# Recognition of an ATP synthase delta/epsilon domain by a nanobody

The target is a protein from the bacterial candidate phyla that contains the N-terminal domain of the ATP synthase F1 delta/epsilon subunit. Its binding site lies almost entirely on beta strands and combines a hydrophobic patch with several basic side chains. The binder is a 121-residue nanobody.

Target sequence: MAEQPRFKVKVFSPYQTFYKGTALSLSAQNATGPFDVLFNHGNFFTLISPGIVRVDTGYDTVEIEVTRGIMRVADNNVTLFANV

Starting nanobody: EVQLVESGGGLVQAGGSLRLSCAASGRTDDIIFMGWFRQAPGKERTFVARIIPFIDFPYYADSVKGRFTISRDNAKNTVYLQMNSLKPEDTAIYYCAAETLLSDDDDYDYWGQGTQVTVSS

Predicted structure:
């Protein structure tokens, strides 16, 4: 049976952690529009535009309202520092 | 898989200054936070300061704001704690800690062995 590949993610603000764990995908938005992050996504660093960030954990979907943020994607690790 | 080594502790008179260093090695790309905690004799370990190294975003406990400054040198994978206007109540073992993506726990995964800071009156 084929295991769906996962990446590590933390979505947090100065005040709380919204999610830390593994994910099948993350959807978000930046100045160029909506985008998705999956396993083996290339490295990039972006500002996050206002909207809902969705994390598909394979078990449920975590939805986080973000007014602004900073995201780093590197080596199957995703860090989103929100509402800063 | 991350090792943290503190240095810079010592004995100093009240009102003086010290700079602590914490060098990280191993899987350092996974680090989200690096920070400092301290433990006075007979007390629980308490938070002092932390930084998010990839965006240089510091946070401080109220008790040290304005006196302590946390900073980073990402080329050396090192975090510094500049401690000014030291008080006897700052006497403690200071521990460096890191939270990483290597664990799913929302907590600091790796700890140094500590460095003693003693502030005499």

Numbering runs sequentially along each chain and follows no antibody scheme. All structures and outcomes described here are computational predictions, not experimental measurements.

The target's hydrophobic patch comprises F12, F45, I70 and F81. The site also includes the basic K8, K10, K20 and R72, and an acidic loop residue, D75. Each mutant is compared with the parent, meaning the best design up to that point. All substitutions are in the nanobody.

## 1. F33→W

With F33→W in CDR1, the modelled interface deteriorates. The parent's phenylalanine rests against target F12, whereas the mutant has no reliable binding pose. Tryptophan preserves aromatic character, but its fused rings may be too bulky for this space. F33 stays.

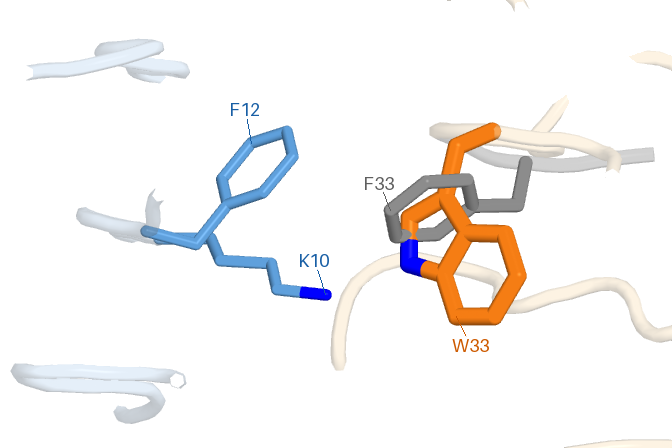
F33→W near target K10 and F12, with the old side chain gray, the new one orange and target residues blue. The close-ups each come from a single predicted structure, whose polar contacts are dashed; the text goes by what most predictions agree on, which may be fewer bonds.

## 2. D29→S and L101→Y

The pair D29→S in CDR1 and L101→Y in CDR3 is favored by the calculation. D29 sits close to target D75, bringing like charges together. Serine removes that repulsion, hydrogen-bonds to D75 and makes a backbone hydrogen bond to target N77.

L101 lies against target K8, V9, K10 and N77. Tyrosine keeps these contacts except K10, and adds hydrogen bonds to T79, to the backbone of V78 and, through its own backbone, to K8. Either substitution could account for the gain, and both pass into the new parent.

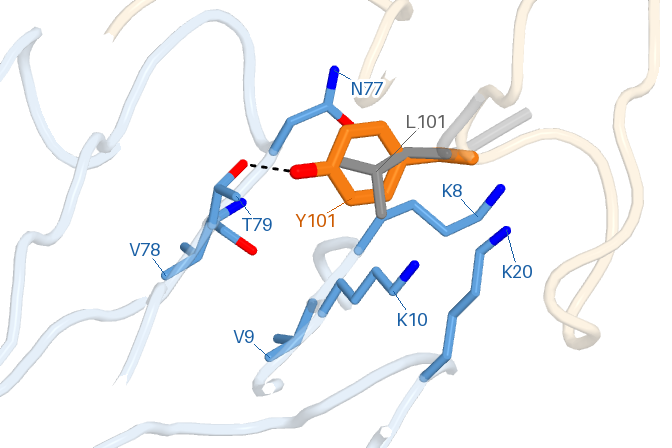
L101→Y amid target K8, V9, K10, N77, V78 and T79.

## 3. F57→W

F57→W in CDR2 is predicted to be very harmful. The original ring contacts target F81, but with tryptophan the model cannot place the nanobody with confidence. A larger ring system may disturb the fit at the hydrophobic patch. The parent keeps F57.

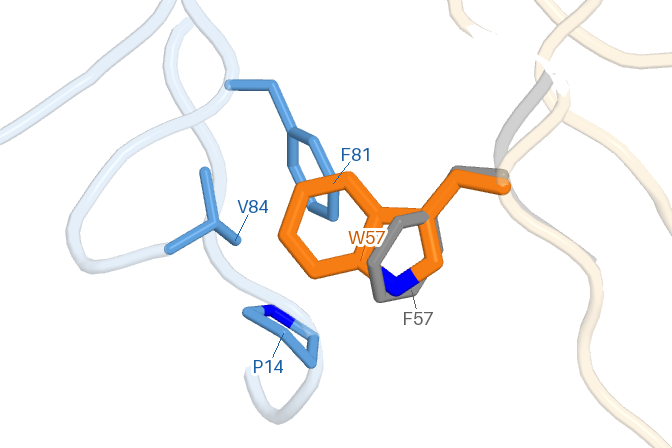
F57→W, overlaid on the parent's pose, with target P14, F81 and V84.

## 4. I32→V

The CDR1 mutant I32→V is much less likely to bind, by the model. Isoleucine nestles against target K10 and F12, and the valine mutant yields no dependable pose. Valine is only one carbon smaller, which suggests that the full reach of isoleucine matters here. I32 is retained.

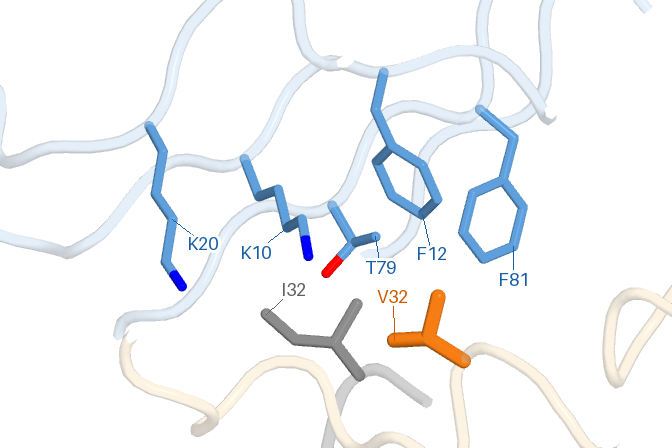
I32→V beside target K10, F12 and F81.

## 5. F54→I

The calculation strongly disfavors F54→I in CDR2. The phenyl ring lies against target F45, R72 and T79, and the mutant's placement is uncertain without it. Isoleucine is hydrophobic too, but probably cannot replace the flat face that a ring offers to aromatic and arginine neighbors. F54 remains.

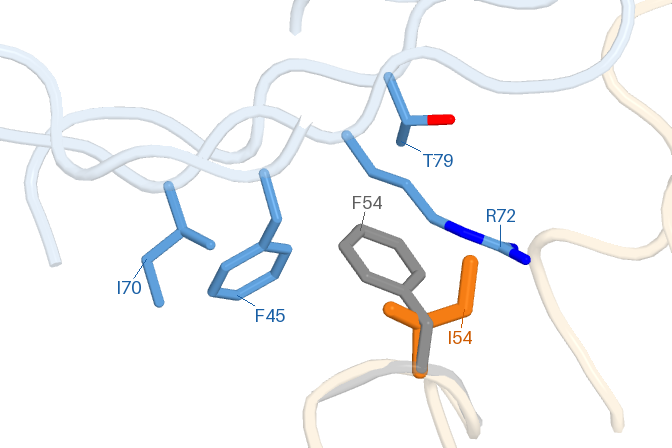
F54→I, overlaid on the parent's pose, among target F45, I70, R72 and T79.

## 6. T100→Y and Y101→N

When T100→Y and Y101→N are combined in CDR3, the modelled interface deteriorates sharply. In the parent, the T100 backbone hydrogen-bonds to target K20, while Y101 covers K8, V9 and N77 and bonds to V78 and T79. No credible pose emerges for the mutant. Added bulk at 100 or lost nonpolar surface at 101 could be responsible, and neither substitution is kept.

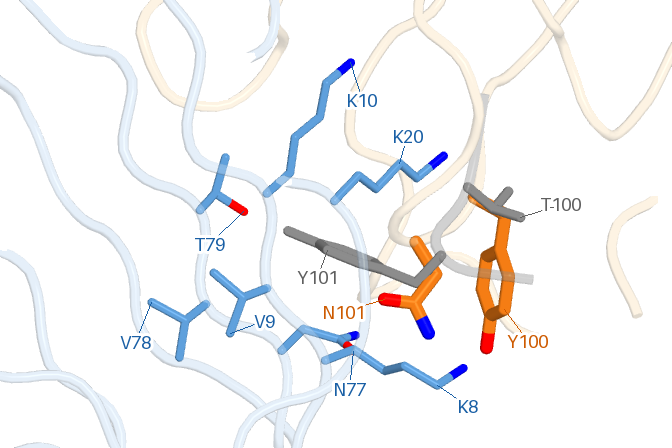
T100→Y and Y101→N, overlaid on the parent's pose, near target K8, V9, K20 and N77.

## 7. E99→V

E99→V in CDR3 is heavily disfavored by the calculation. Glutamate forms salt bridges with target K10 and K20, which valine cannot do, and the mutant lacks a well-defined pose. The likely cost is leaving these lysines without their acidic partner. The parent keeps E99.

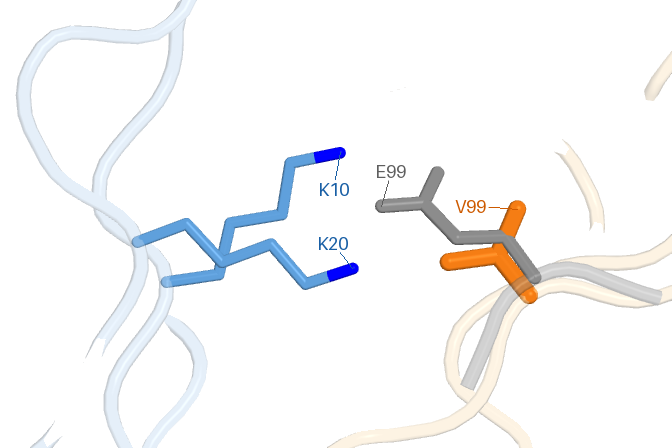
E99→V, overlaid on the parent's pose, facing target K10 and K20.

## 8. D30→S

D30→S in CDR1 is predicted to be helpful. Aspartate hydrogen-bonds to target N77, while serine only grazes it, so the local contacts do not explain the gain.

New contacts appear in CDR3, however. Nanobody Y101 now touches target K10 and hydrogen-bonds to its backbone, and nanobody D104 forms a salt bridge with target K8, seen in the starting design but absent from the parent. The smaller, neutral residue may let the nanobody settle differently. This mutant becomes the parent.

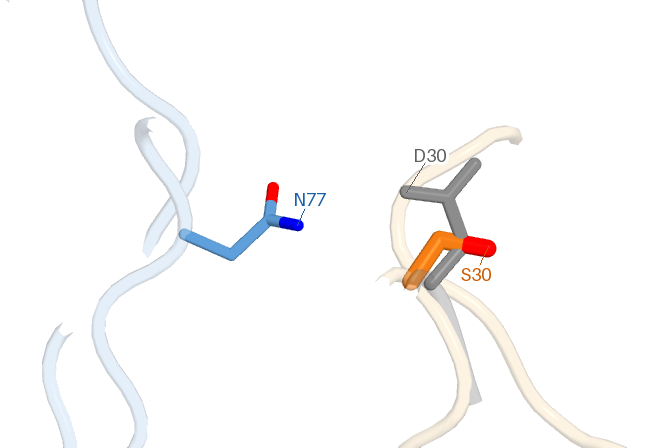
D30→S next to target N77.

## 9. F54→Y

F54→Y in CDR2 makes binding much less likely, by the model. Tyrosine still meets target F45 and R72 and adds a hydrogen bond to R72, but loses contact with T79. Elsewhere, nanobody I55 leaves target F81, S29 no longer nestles against target D75, and Y101 loses its bond to the target K10 backbone.

Accommodating the hydroxyl seems to shift the wider interface, at a cost the new hydrogen bond does not repay. F54 stays.

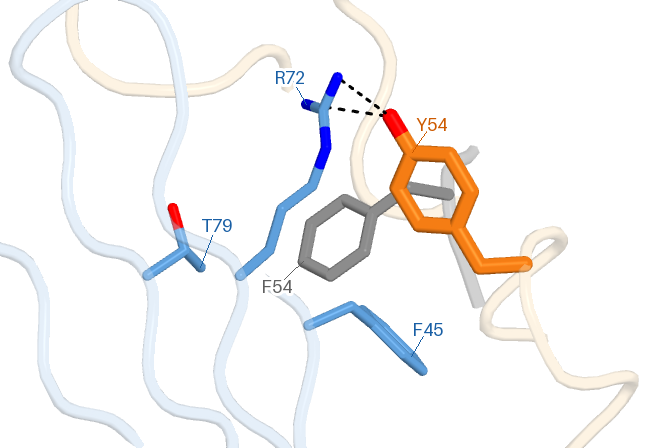
F54→Y with target F45, R72 and T79.

## 10. E99→L

The modelled interface deteriorates greatly with E99→L in CDR3. The salt bridges to target K10 and K20 are no longer possible, and no trustworthy pose is found. Leucine is closer to glutamate in size than valine is, yet it also fares badly, pointing to charge as the missing property. E99 is retained.

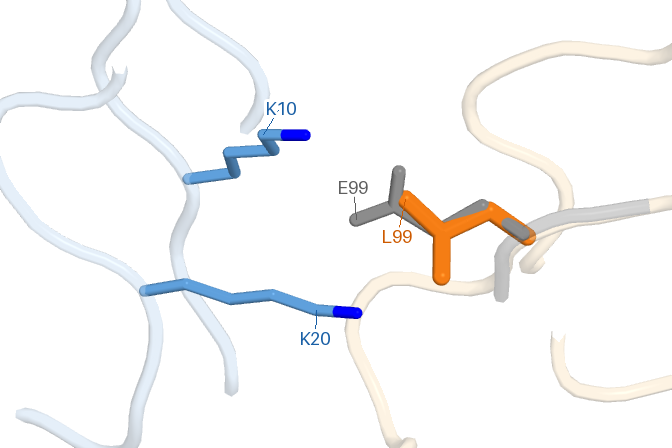
E99→L, overlaid on the parent's pose, near target K10 and K20.

## 11. I55→V and T100→Q

Together, I55→V in CDR2 and T100→Q in CDR3 are predicted to be severely harmful. I55 fits against target F45, I70 and F81, and the T100 backbone bonds to target K20. The mutant cannot be positioned reliably. Valine may underfill the patch, or glutamine may unsettle CDR3, but the effects cannot be separated. Both substitutions are dropped.

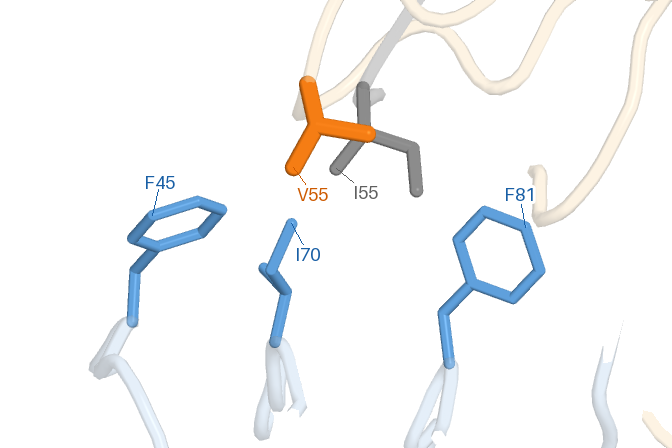
I55→V against target F45, I70 and F81.

## 12. Y101→L

The calculation favors Y101→L, which restores the original CDR3 residue. Tyrosine's hydrogen bonds to target T79 and the K10 and V78 backbones disappear. Leucine preserves the backbone bond to K8 and the contacts with K8, V9, K10 and N77, and also reaches K20. Nanobody S29 gains a backbone hydrogen bond to target R72.

A snug fit against the hydrocarbon stems of the lysines apparently outweighs the lost polar contacts. The result also hints that D29→S drove the gain in mutant 2, although S30 is now present. Leucine is carried forward in the new parent.

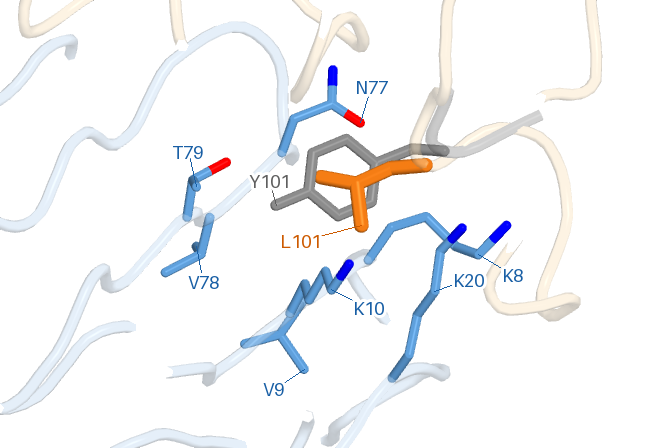
Y101→L among target K8, V9, K10, K20 and N77.

## 13. F33→Y and S103→G

F33→Y in CDR1 with S103→G in CDR3 is predicted to be harmless, though no improvement. Tyrosine contacts target F12 as phenylalanine does, and glycine keeps serine's backbone hydrogen bond to target K20, which needs no side chain. Nanobody F54 and F57 gain contacts with target I70 and P14, respectively, while D104 loses its salt bridge to target K8. Both substitutions appear tolerable, though their effects could offset each other. The parent is unchanged.

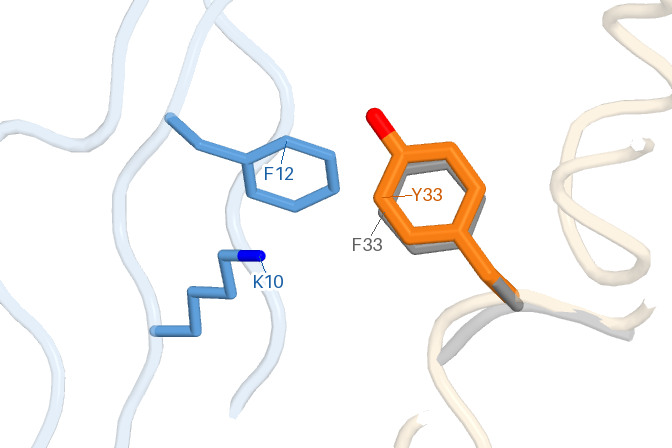
F33→Y beside target K10 and F12.

## 14. D106→F

D106→F in CDR3 is strongly disfavored by the calculation. Aspartate forms a salt bridge with target K10 and both touches and hydrogen-bonds to T17. Phenylalanine lies against T17 and K20 but supplies neither polar interaction, and the bridge from nanobody D104 to target K8 also goes. Nonpolar contact seems a poor exchange for charge pairing here, and D106 stays.

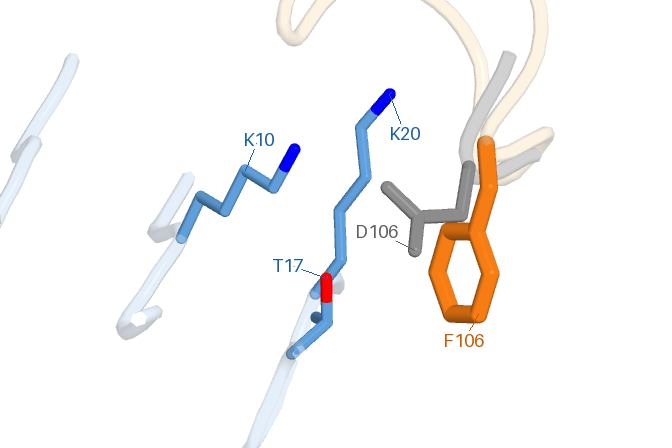
D106→F near target K10, T17 and K20.

## 15. I55→D

By the model, the CDR2 mutant I55→D is far less likely to bind. Isoleucine sits against target F45, I70 and F81, whereas aspartate gives no convincing pose. Burying a carboxylate there would probably strip away its water without supplying a partner. I55 remains.

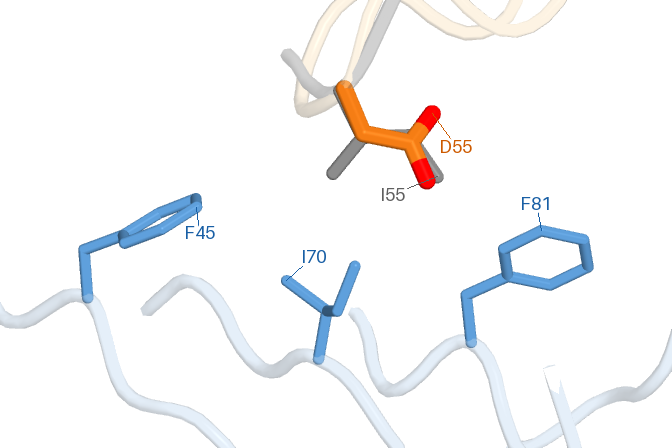
I55→D, overlaid on the parent's pose, with target F45, I70 and F81.

## 16. D106→P

D106→P in CDR3 is predicted to be harmful. Aspartate's salt bridge to target K10 and its interactions with T17 give way to a marginal contact with K20. The penalty is smaller than with phenylalanine, but again suggests that the carboxylate is valuable. The parent keeps D106.

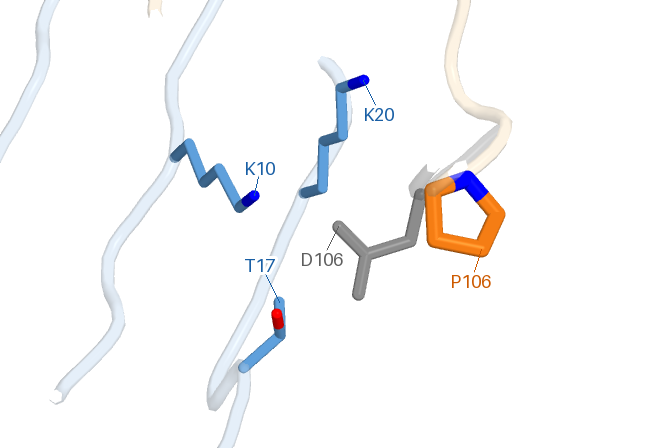
D106→P with target K10, T17 and K20.

## 17. S29→A and D106→R

With S29→A in CDR1 and D106→R in CDR3, the modelled interface deteriorates steeply. Alanine keeps the backbone bond to target R72 and touches A74 and D75, but lacks serine's hydrogen bond to D75. Arginine still touches target T17, yet loses the hydrogen bond to it and the salt bridge to K10. Nanobody D104 also loses its bridge to target K8.

A positive charge near lysines is a plausible cause, although alanine may contribute. Neither substitution is kept.

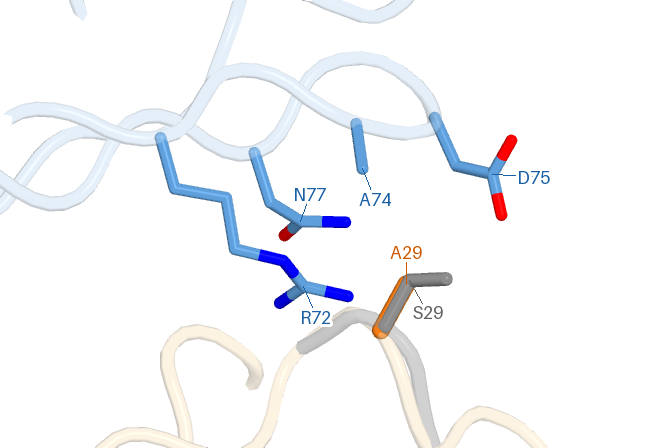
S29→A near target R72, A74, D75 and N77.

## What the target asks of a binder

The best design is mutant 12, which differs from the starting nanobody only by D29→S and D30→S. Its interface is modelled with confidence and is strongly favored over the original.

Final nanobody: EVQLVESGGGLVQAGGSLRLSCAASGRTSSIIFMGWFRQAPGKERTFVARIIPFIDFPYYADSVKGRFTISRDNAKNTVYLQMNSLKPEDTAIYYCAAETLLSDDDDYDYWGQGTQVTVSS

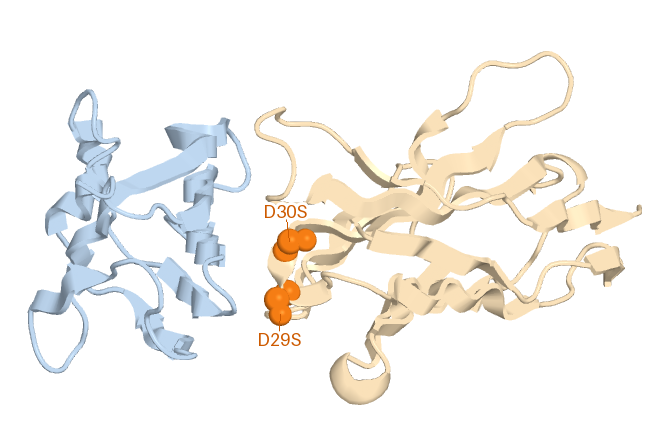
The final complex, with the target pale blue, the nanobody pale orange and the side chains that differ from the start as orange spheres.

At the target's hydrophobic patch, the predictions favor closely fitted nonpolar side chains: nanobody I32, F33, I52, F54, I55 and F57, of which I52 is untested. Tyrosine appears acceptable at 33. The calculation disfavors tryptophan at 33 or 57, valine at 32, isoleucine or tyrosine at 54, and aspartate at 55.

Along the target's lysines, the predictions favor acids at nanobody 99 and 106, and leucine over tyrosine at 101. Nanobody D104 pairs with target K8, and the backbones of T100, S103 and D105 bond to target K20. Replacing E99 or D106 with a nonpolar residue is predicted to weaken binding.

Near target D75 and N77, small neutral serines at 29 and 30 are favored over aspartates. Overall, the predictions reward acids facing the lysines, no like charge beside D75, and an exact hydrophobic fit that is not traded away for an extra hydrogen bond.